Biochemist: The target is acyl carrier protein from Bacteroidales: MEFDEIKAIAFMRANSGIDTTAYDDDQLLNIIDIIWDFYEENGLLDIDADEEMDDEEDILDDLVAYATRMLKKDKQAKVDSLHIKPLIEAEIAYEQTLEPS

The starting binder is a nanobody, numbered sequentially along its chain: EVQLVESGGGLVQAGGSLRLSCVASGIGANLDFMAWYRQPPGNERDWVATIIEVGAVYADSVKGRFTVSRDNAKNTLYLQMNSLEPEDTATYYCWDVLRRIWGQGTLVTVSS

Predicted starting complex, target first:
Amino acid sequence: MEFDEIKAIAFMRANSGIDTTAYDDDQLLNIIDIIWDFYEENGLLDIDADEEMDDEEDILDDLVAYATRMLKKDKQAKVDSLHIKPLIEAEIAYEQTLEPS
Amino acid sequence: EVQLVESGGGLVQAGGSLRLSCVASGIGANLDFMAWYRQPPGNERDWVATIIEVGAVYADSVKGRFTVSRDNAKNTLYLQMNSLEPEDTATYYCWDVLRRIWGQGTLVTVSS
């Protein structure tokens, strides 16, 4: 299955455990874009290398820190800092639905 | 290193129930971000459910029938499976999402 941004947004709204009615689709799409920018900058899109990511680094903590920095730089983003991690976790959970391996 | 061991699989008749366990052990083991997958005979692994900090997310095929829970005191993740169907026959695996560690799997066979 391939990544679908519309389905990802719907999944984040249904499954993040927070009230997302304060956030429009563009705000959630921005978070998705930040996640994929993080993957690209850290070499996490390489099919040859991503099958075994046994490095003990906490990728989620690094991603949350990155997203927090990016969202603070964009004063129009208006995402509560307490919501960043649940929204990211929900987006990553959507990814788990696509290619289980 | 962290290890995951599933148990509780077996043979059950359609309409029955079964509870799977996944025990996490080793230094740094925790249940913060975990998933269940299943691999039907001769097929690829399919996602079943993911538990995250604020709740759990389920595949459409198991919603309303399966429930994920955890007992942090025992470092154990559970999968309660109700109203089992022959299509649920698979080897079930727990998956540590952050550490990318699989368990060894436990076989569930649902007879018609």
């Amino acid at each position: 299955m391939e990544f679908d941004e519309i389905k990802a947004i719907a999944f984040m709204r249904a499954n993040s455990g927070i009230d997302t009615t304060a956030y429009d689709d563009d705000q959630l799409l921005n978070i998705i874009d930040i996640i994929w920018d993080f993957y690209e900058e850290n070499g996490l899109l390489d099919i040859d290398a991503d099958e075994e990511m046994d490095d003990e680094e906490d990728i989620l903590d690094d991603l949350v820190a990155y997203a927090t920095r990016m969202l603070k730089k964009d004063k129009q983003a208006k995402v509560d800092s307490l919501h960043i991690k649940p929204l990211i976790e929900a987006e990553i959970a959507y990814e788990q639905t696509l290619e289980p391996s | 290193e962290v290890q995951l061991v599933e148990s509780g699989g077996g043979l059950v008749q359609a309409g029955g129930s079964l509870r799977l366990s996944c025990v996490a052990s080793g230094i740094g083991a925790n249940l913060d971000f975990m998933a269940w997958y299943r691999q039907p005979p001769g097929n690829e692994r399919d996602w079943v459910a993911t538990i995250i900090e604020v709740g759990a997310v389920y595949a459409d095929s198991v919603k309303g029938r399966f429930t994920v829970s955890r007992d942090n005191a025992k470092n154990t993740l559970y999968l309660q499976m109700n109203s089992l169907e022959p299509e649920d026959t698979a080897t079930y695996y727990c998956w540590d999402v952050l550490r990318r560690i699989w368990g060894q799997g436990t076989l569930v066979t649902v007879s018609s």

Structural biologist: All the structures we discuss, and the effects judged from their interfaces, are computed predictions rather than measurements.

Biochemist: What does Arg100Tyr do in the binder's CDR3?

Structural biologist: Arg100 only grazes the target's Asp50. With tyrosine, predicted binding is reduced, and the mutant has no reliable pose. Losing a positive charge beside an acidic stretch of the target may contribute.

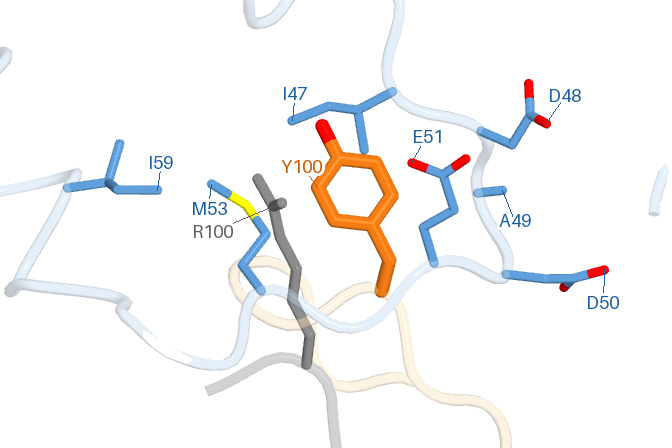
Arg100Tyr, with the old side chain in gray, the new one in orange, and target residues including Asp50, Met53 and Ile59 in blue. Throughout, dashed lines are the polar contacts of just the one model drawn; some don't hold up in repeat predictions, and the text doesn't count them.

Biochemist: And Arg100Lys, which keeps the charge?

Structural biologist: Starting from the same faint contact with target Asp50, this also reduces predicted binding. The nanobody's placement becomes uncertain, so charge alone seems insufficient. Arginine's reach or its flat guanidinium group may matter.

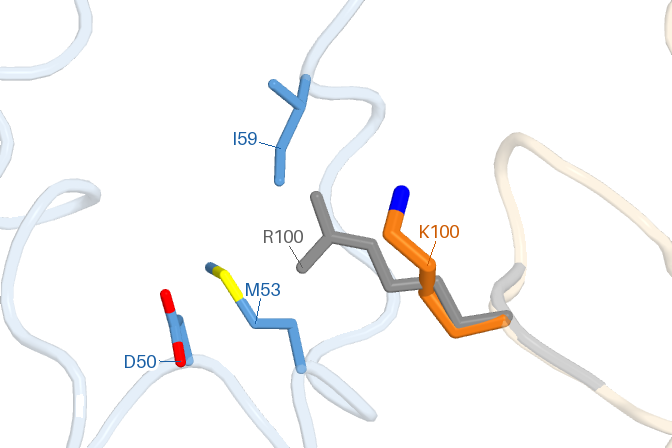
Arg100Lys laid onto the parent's pose, near target Asp50, Met53 and Ile59.

Biochemist: What about Leu98Phe, in the same loop?

Structural biologist: Leu98 rests against the target's Leu60. Predicted binding is essentially unchanged, so the parent keeps leucine. The ring reaches target Ile59 and Ile92 as well as Leu60, but this wider hydrophobic contact brings no evident gain.

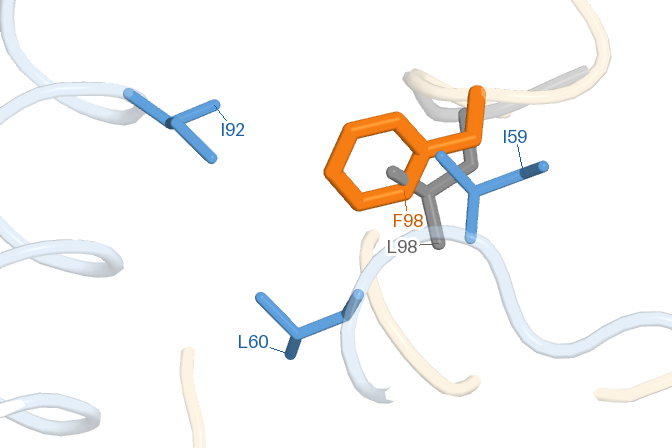
Leu98Phe, with the parent laid onto the mutant's pose, beside target Ile59, Leu60 and Ile92.

Biochemist: Trp95Tyr exchanges one CDR3 aromatic for another. How does it fare?

Structural biologist: Trp95 hydrogen-bonds to the target's Gln96, and the exchange reduces predicted binding. No dependable pose emerges. Tyrosine can donate a hydrogen bond too, but probably not from where the indole nitrogen sits.

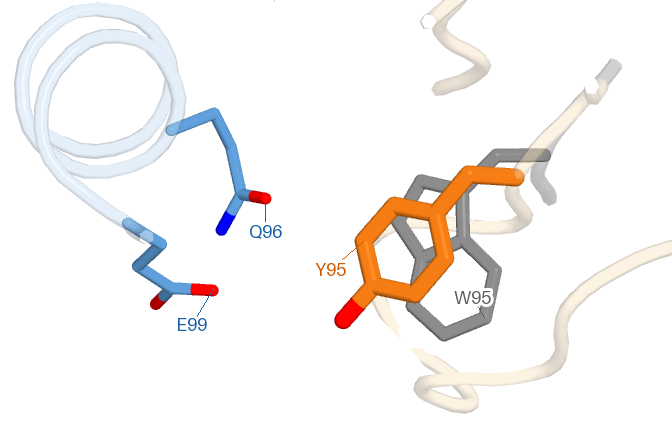
Trp95Tyr with target Gln96 and Glu99.

Biochemist: What happens when Glu53Arg reverses a charge in CDR2?

Structural biologist: Glu53 lies close to another negative charge, the target's Glu89. Predicted binding is reduced. One might expect a new salt bridge, but the complex is too uncertain to show one, and the parent's contacts don't explain the loss.

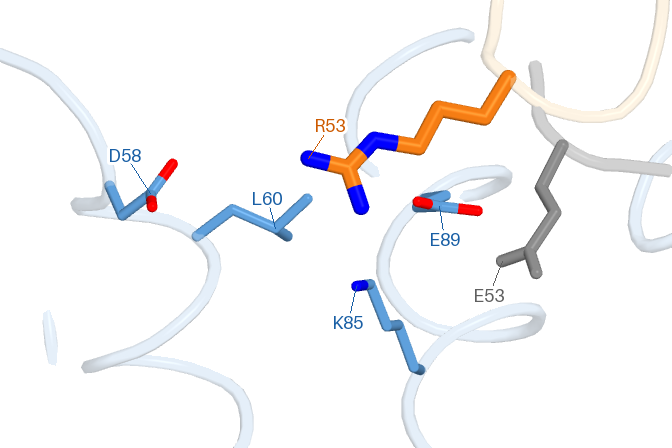
Glu53Arg with target Asp58, Leu60, Lys85 and Glu89.

Biochemist: And Glu53Asp?

Structural biologist: This shortens the acid next to target Glu89, and it too reduces predicted binding, leaving no clear pose. Together, these mutants suggest that glutamate's particular length and shape suit the site despite the neighboring charge.

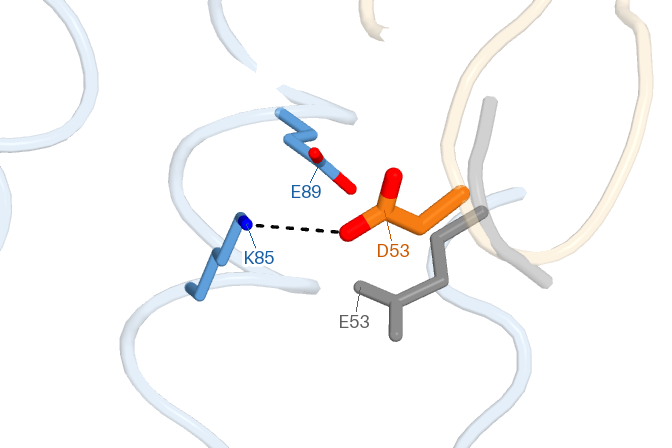
Glu53Asp beside target Lys85 and Glu89.

Biochemist: In CDR1, what does Phe33Trp do?

Structural biologist: Phe33 lies against Glu89 and Ile92 on a target helix. Predicted binding is reduced with tryptophan. The mutant cannot be placed with confidence, perhaps because the larger ring doesn't fit against that helix.

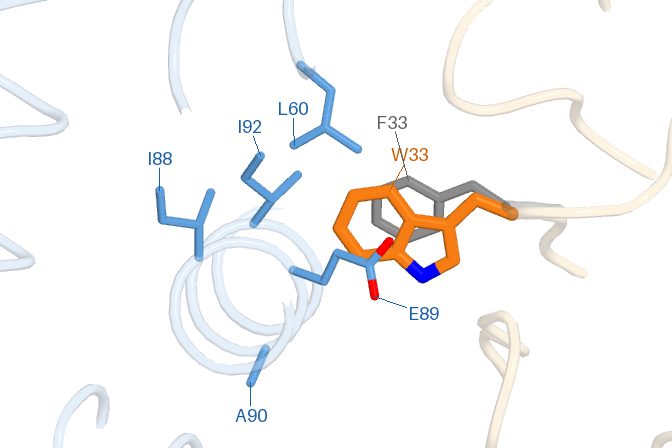
Phe33Trp laid onto the parent's pose, with target residues including Leu60, Glu89 and Ile92.

Biochemist: Back in CDR3, what about Arg100Asp?

Structural biologist: An acid replaces the arginine that brushes target Asp50, and predicted binding is reduced. There is no trustworthy pose to inspect, though repulsion from the target's acidic stretch could add to the cost of losing arginine.

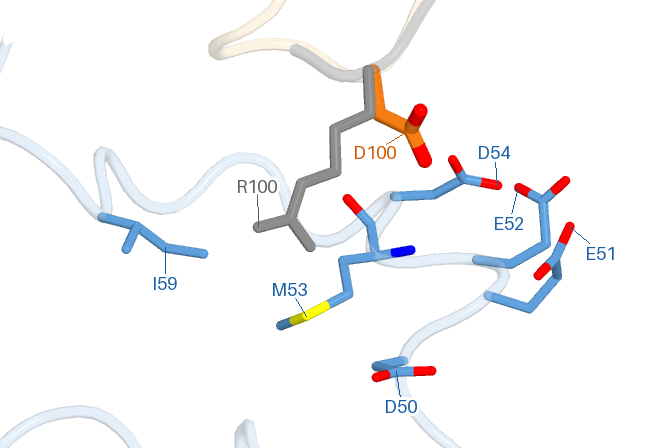
Arg100Asp laid onto the parent's pose, near target residues including Asp50, Glu51, Glu52 and Asp54.

Biochemist: And a small, neutral residue there, Arg100Thr?

Structural biologist: Giving up arginine's light touch on target Asp50 again reduces predicted binding and leaves the pose unsettled. Aromatic, positive, negative and small polar replacements all fall short, which points to something specific to arginine that its slight contact doesn't reveal.

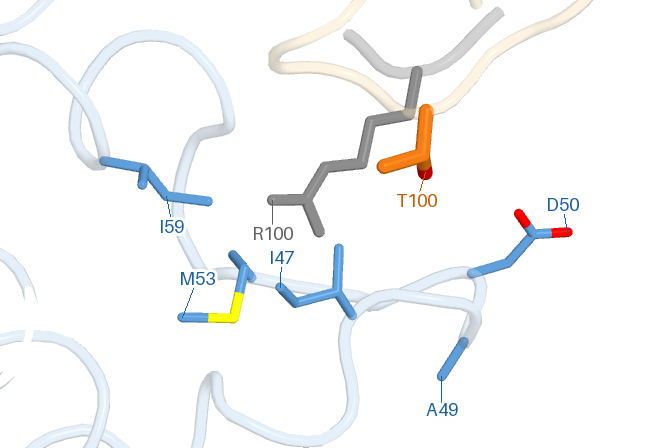
Arg100Thr with target residues including Asp50, Met53 and Ile59.

Biochemist: Leu98Gly removes a CDR3 side chain altogether. What follows?

Structural biologist: It gives up leucine's packing against target Leu60. Predicted binding is improved, and this mutant becomes the parent. Gly98 makes a backbone-to-backbone hydrogen bond with target Ile59, while the binder's Arg99 gains packing and a salt bridge with target Asp58. Elsewhere, binder Thr50 gains a hydrogen bond to target Gln96, and binder Tyr37 loses its hold on target Gln96 and Pro100. Glycine's small size and backbone freedom probably let the loop approach in a way leucine and phenylalanine don't.

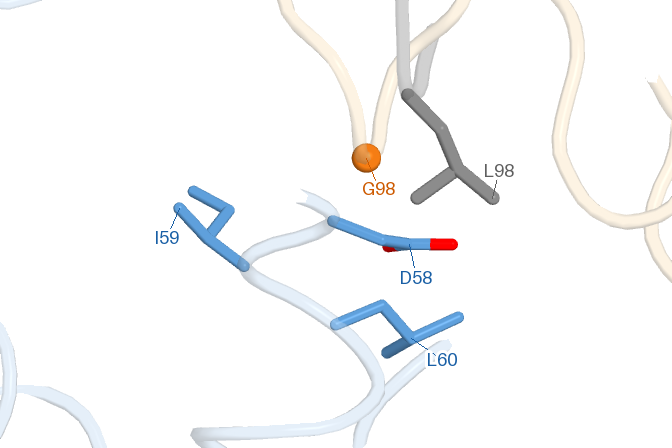
Leu98Gly with target Asp58, Ile59 and Leu60.

Biochemist: On that parent, what does Asp32Asn do in CDR1?

Structural biologist: Asp32 has no consistent contact with the target. Predicted binding is about the same, and the mutation isn't kept. Asparagine finds no steady partner either, which may be why removing the charge matters so little.

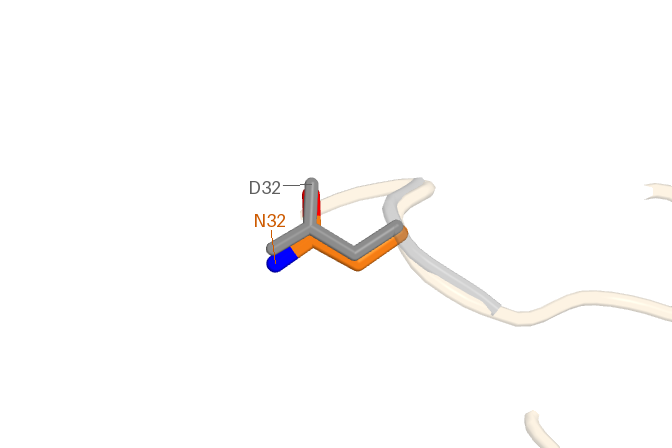
Asp32Asn, with no target residue near enough to be drawn.

Biochemist: What about Asp32Asn together with Phe33Ile?

Structural biologist: In the parent, Asp32 is unengaged and Phe33 touches target Leu60, Glu89 and Ile92. The pair greatly improves predicted binding, and both mutations are carried forward. Ile33 keeps those partners, while Asn32 now hydrogen-bonds to target Asp58 and leans on Leu60. Binder Tyr37 regains its hydrogen bonds to target Gln96 as binder Thr50 loses its own. The binder's Arg100 and Ile101 leave target Met53 and Asp55, and its Glu1 comes near the like-charged target Glu56.

Since Asp32Asn alone makes little difference, the gain needs Phe33Ile, although asparagine may contribute once isoleucine is present. The more compact side chain plausibly lets CDR1 settle closer, where a neutral amide suits target Asp58 better than another acid would.

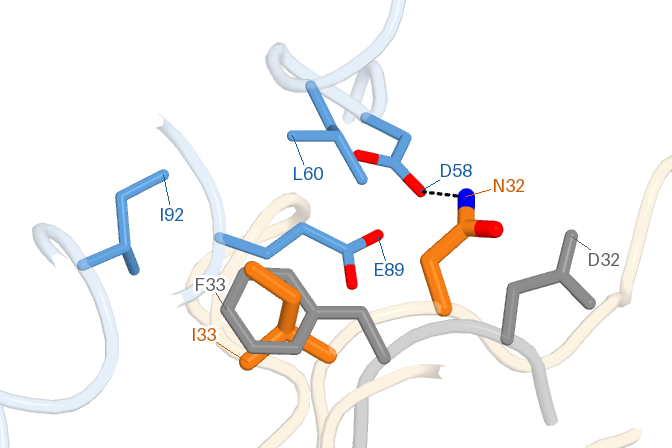
Asp32Asn and Phe33Ile with target Asp58, Leu60, Glu89 and Ile92.

Biochemist: How does Gly98Arg compare with this parent?

Structural biologist: Gly98 supplies CDR3's backbone hydrogen bond to target Ile59. Predicted binding is sharply reduced with arginine, and no convincing pose remains. Despite the acidic target residues nearby, a long side chain probably obstructs the close approach that glycine allows.

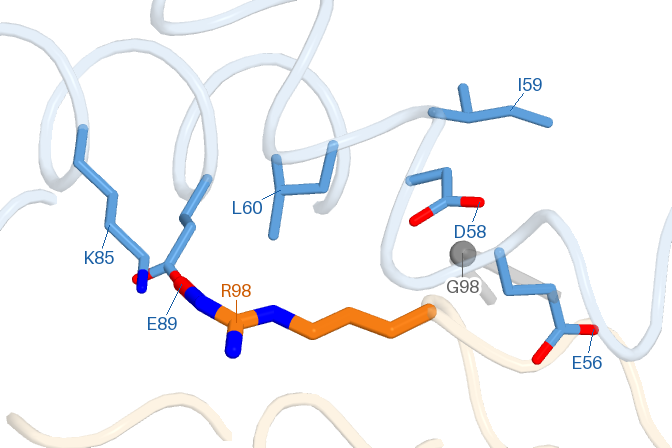
Gly98Arg with target residues including Glu56, Asp58, Ile59 and Leu60.

Biochemist: And Thr50Val, in CDR2?

Structural biologist: Thr50 sits against the target's Ala93. Valine improves predicted binding and joins the parent. It touches both Ala93 and Gln96 on the target helix. The two side chains are similar in shape, and threonine's hydroxyl no longer bonds to target Gln96 at this stage, so a methyl group likely fills the space without the cost of burying a polar group.

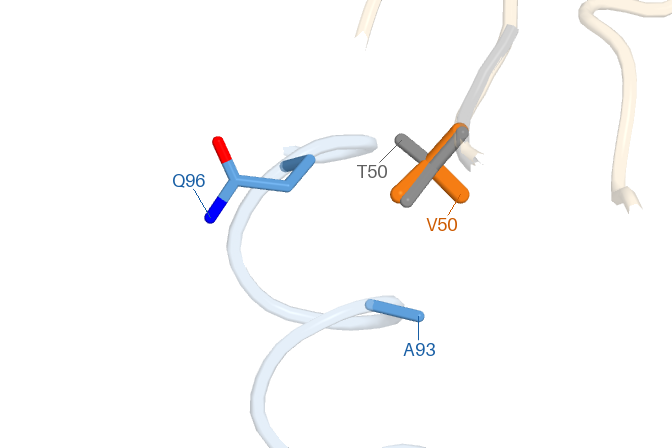
Thr50Val beside target Ala93 and Gln96.

Biochemist: What does Ile33Tyr do?

Structural biologist: Ile33 nestles among target Leu60, Glu89 and Ile92. Predicted binding is greatly reduced. Tyrosine still touches Leu60 and Glu89 and adds hydrogen bonds to target Lys85 and Glu89, but it loses Ile92. Binder Asn32 also parts from target Asp58 and Leu60, and binder Trp47 from target Gln96. The ring seems to displace its neighbors, at a cost the new hydrogen bonds don't repay.

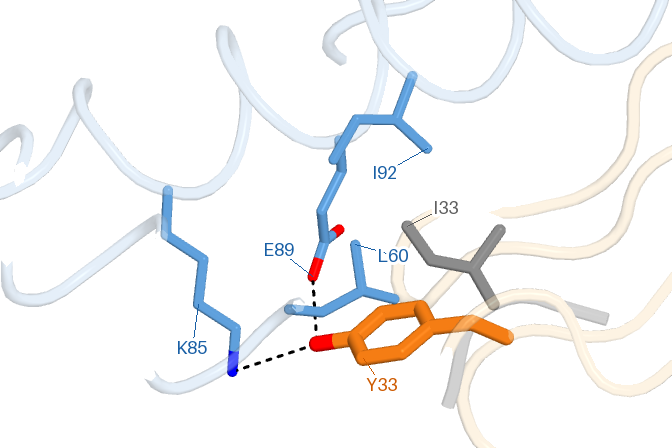
Ile33Tyr with target Leu60, Lys85, Glu89 and Ile92.

Biochemist: What about Asn30Ser with Ile33Leu, both in CDR1?

Structural biologist: Asn30 has no lasting target contact, whereas Ile33 meets target Leu60, Glu89 and Ile92. This mutant's predicted binding is much reduced. Ser30 stays unengaged, and Leu33 retains only Ile92. Binder Asn32 loses target Leu60, and binder Glu53 loses its backbone hydrogen bond to target Glu89. New contacts from the binder's Trp47, Ile52 and Ile101 don't compensate. Leucine's different branching may fit less well, though its effect can't be separated from that of Asn30Ser.

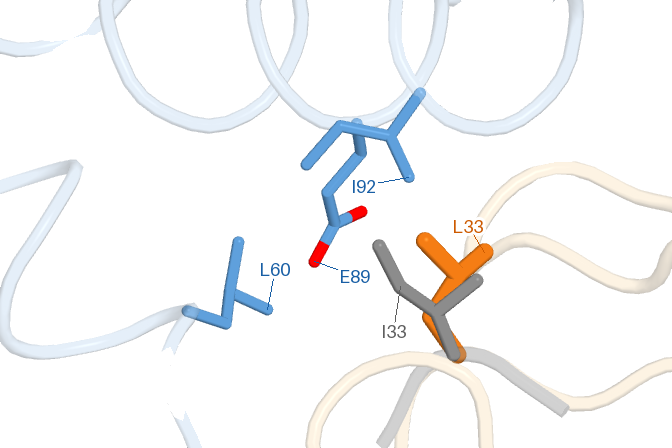
Ile33Leu with target Leu60, Glu89 and Ile92.

Biochemist: And Val50Ala with Ile52Val, in CDR2?

Structural biologist: Val50 contacts target Ala93 and Gln96, and Ile52 contacts target Glu89. Trimming both strongly reduces predicted binding, and the mutant lacks a well-defined pose. The shorter side chains probably leave gaps along the helix, but neither mutation can be blamed individually.

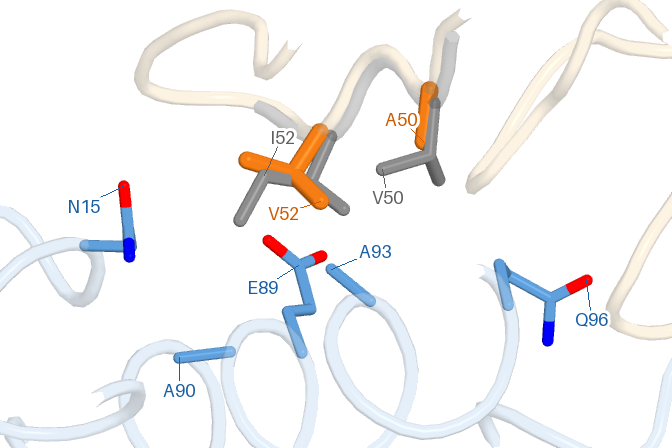
Val50Ala and Ile52Val with target residues including Glu89, Ala93 and Gln96.

Biochemist: Which design comes out best overall?

Structural biologist: The one carrying Asp32Asn, Phe33Ile, Thr50Val and Leu98Gly. Its predicted binding is greatly improved over the start, and its interface is modelled with confidence.

Its sequence is: EVQLVESGGGLVQAGGSLRLSCVASGIGANLNIMAWYRQPPGNERDWVAVIIEVGAVYADSVKGRFTVSRDNAKNTLYLQMNSLEPEDTATYYCWDVGRRIWGQGTLVTVSS

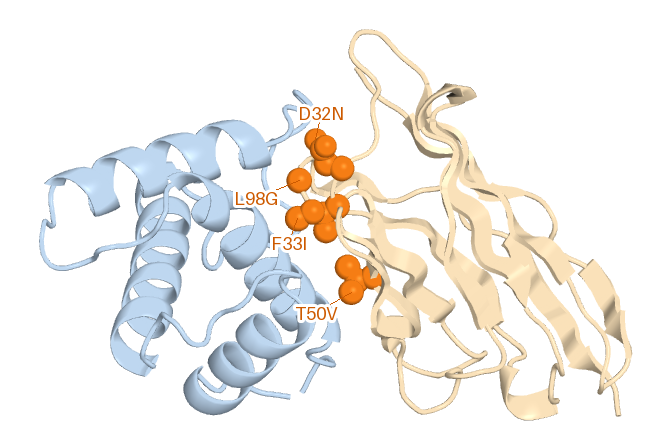
The final complex, with the target in pale blue, the binder in pale orange, and side chains that differ from the start as orange spheres.

Biochemist: So what does this target want from a binder?

Structural biologist: The predictions favor a close fit to two surfaces. Along the target helix from Glu89 to Thr97, they favor compact, branched hydrophobic residues: the binder's Ile33 and Val50, with Ile52 alongside. Target Gln96 is a hub, hydrogen-bonded by binder Tyr37 and Trp95 and flanked by binder Trp47, Val50 and Val97.

At the target's Asp58 to Leu60 segment, they favor glycine at binder position 98, so the backbones can pair, with binder Arg99 lying against target Asp58. A neutral amide at binder position 32 also reaches Asp58 when isoleucine follows it.

They argue against larger aromatics at binder position 33, arginine at 98, and shrinking 50 and 52 together. They also favor keeping the binder's Trp95, Glu53 and Arg100, where even conservative replacements reduce predicted binding. A nearby like charge or a faint contact does not by itself make a residue dispensable, and added contacts can cost more than they bring if they disturb the neighbors' fit.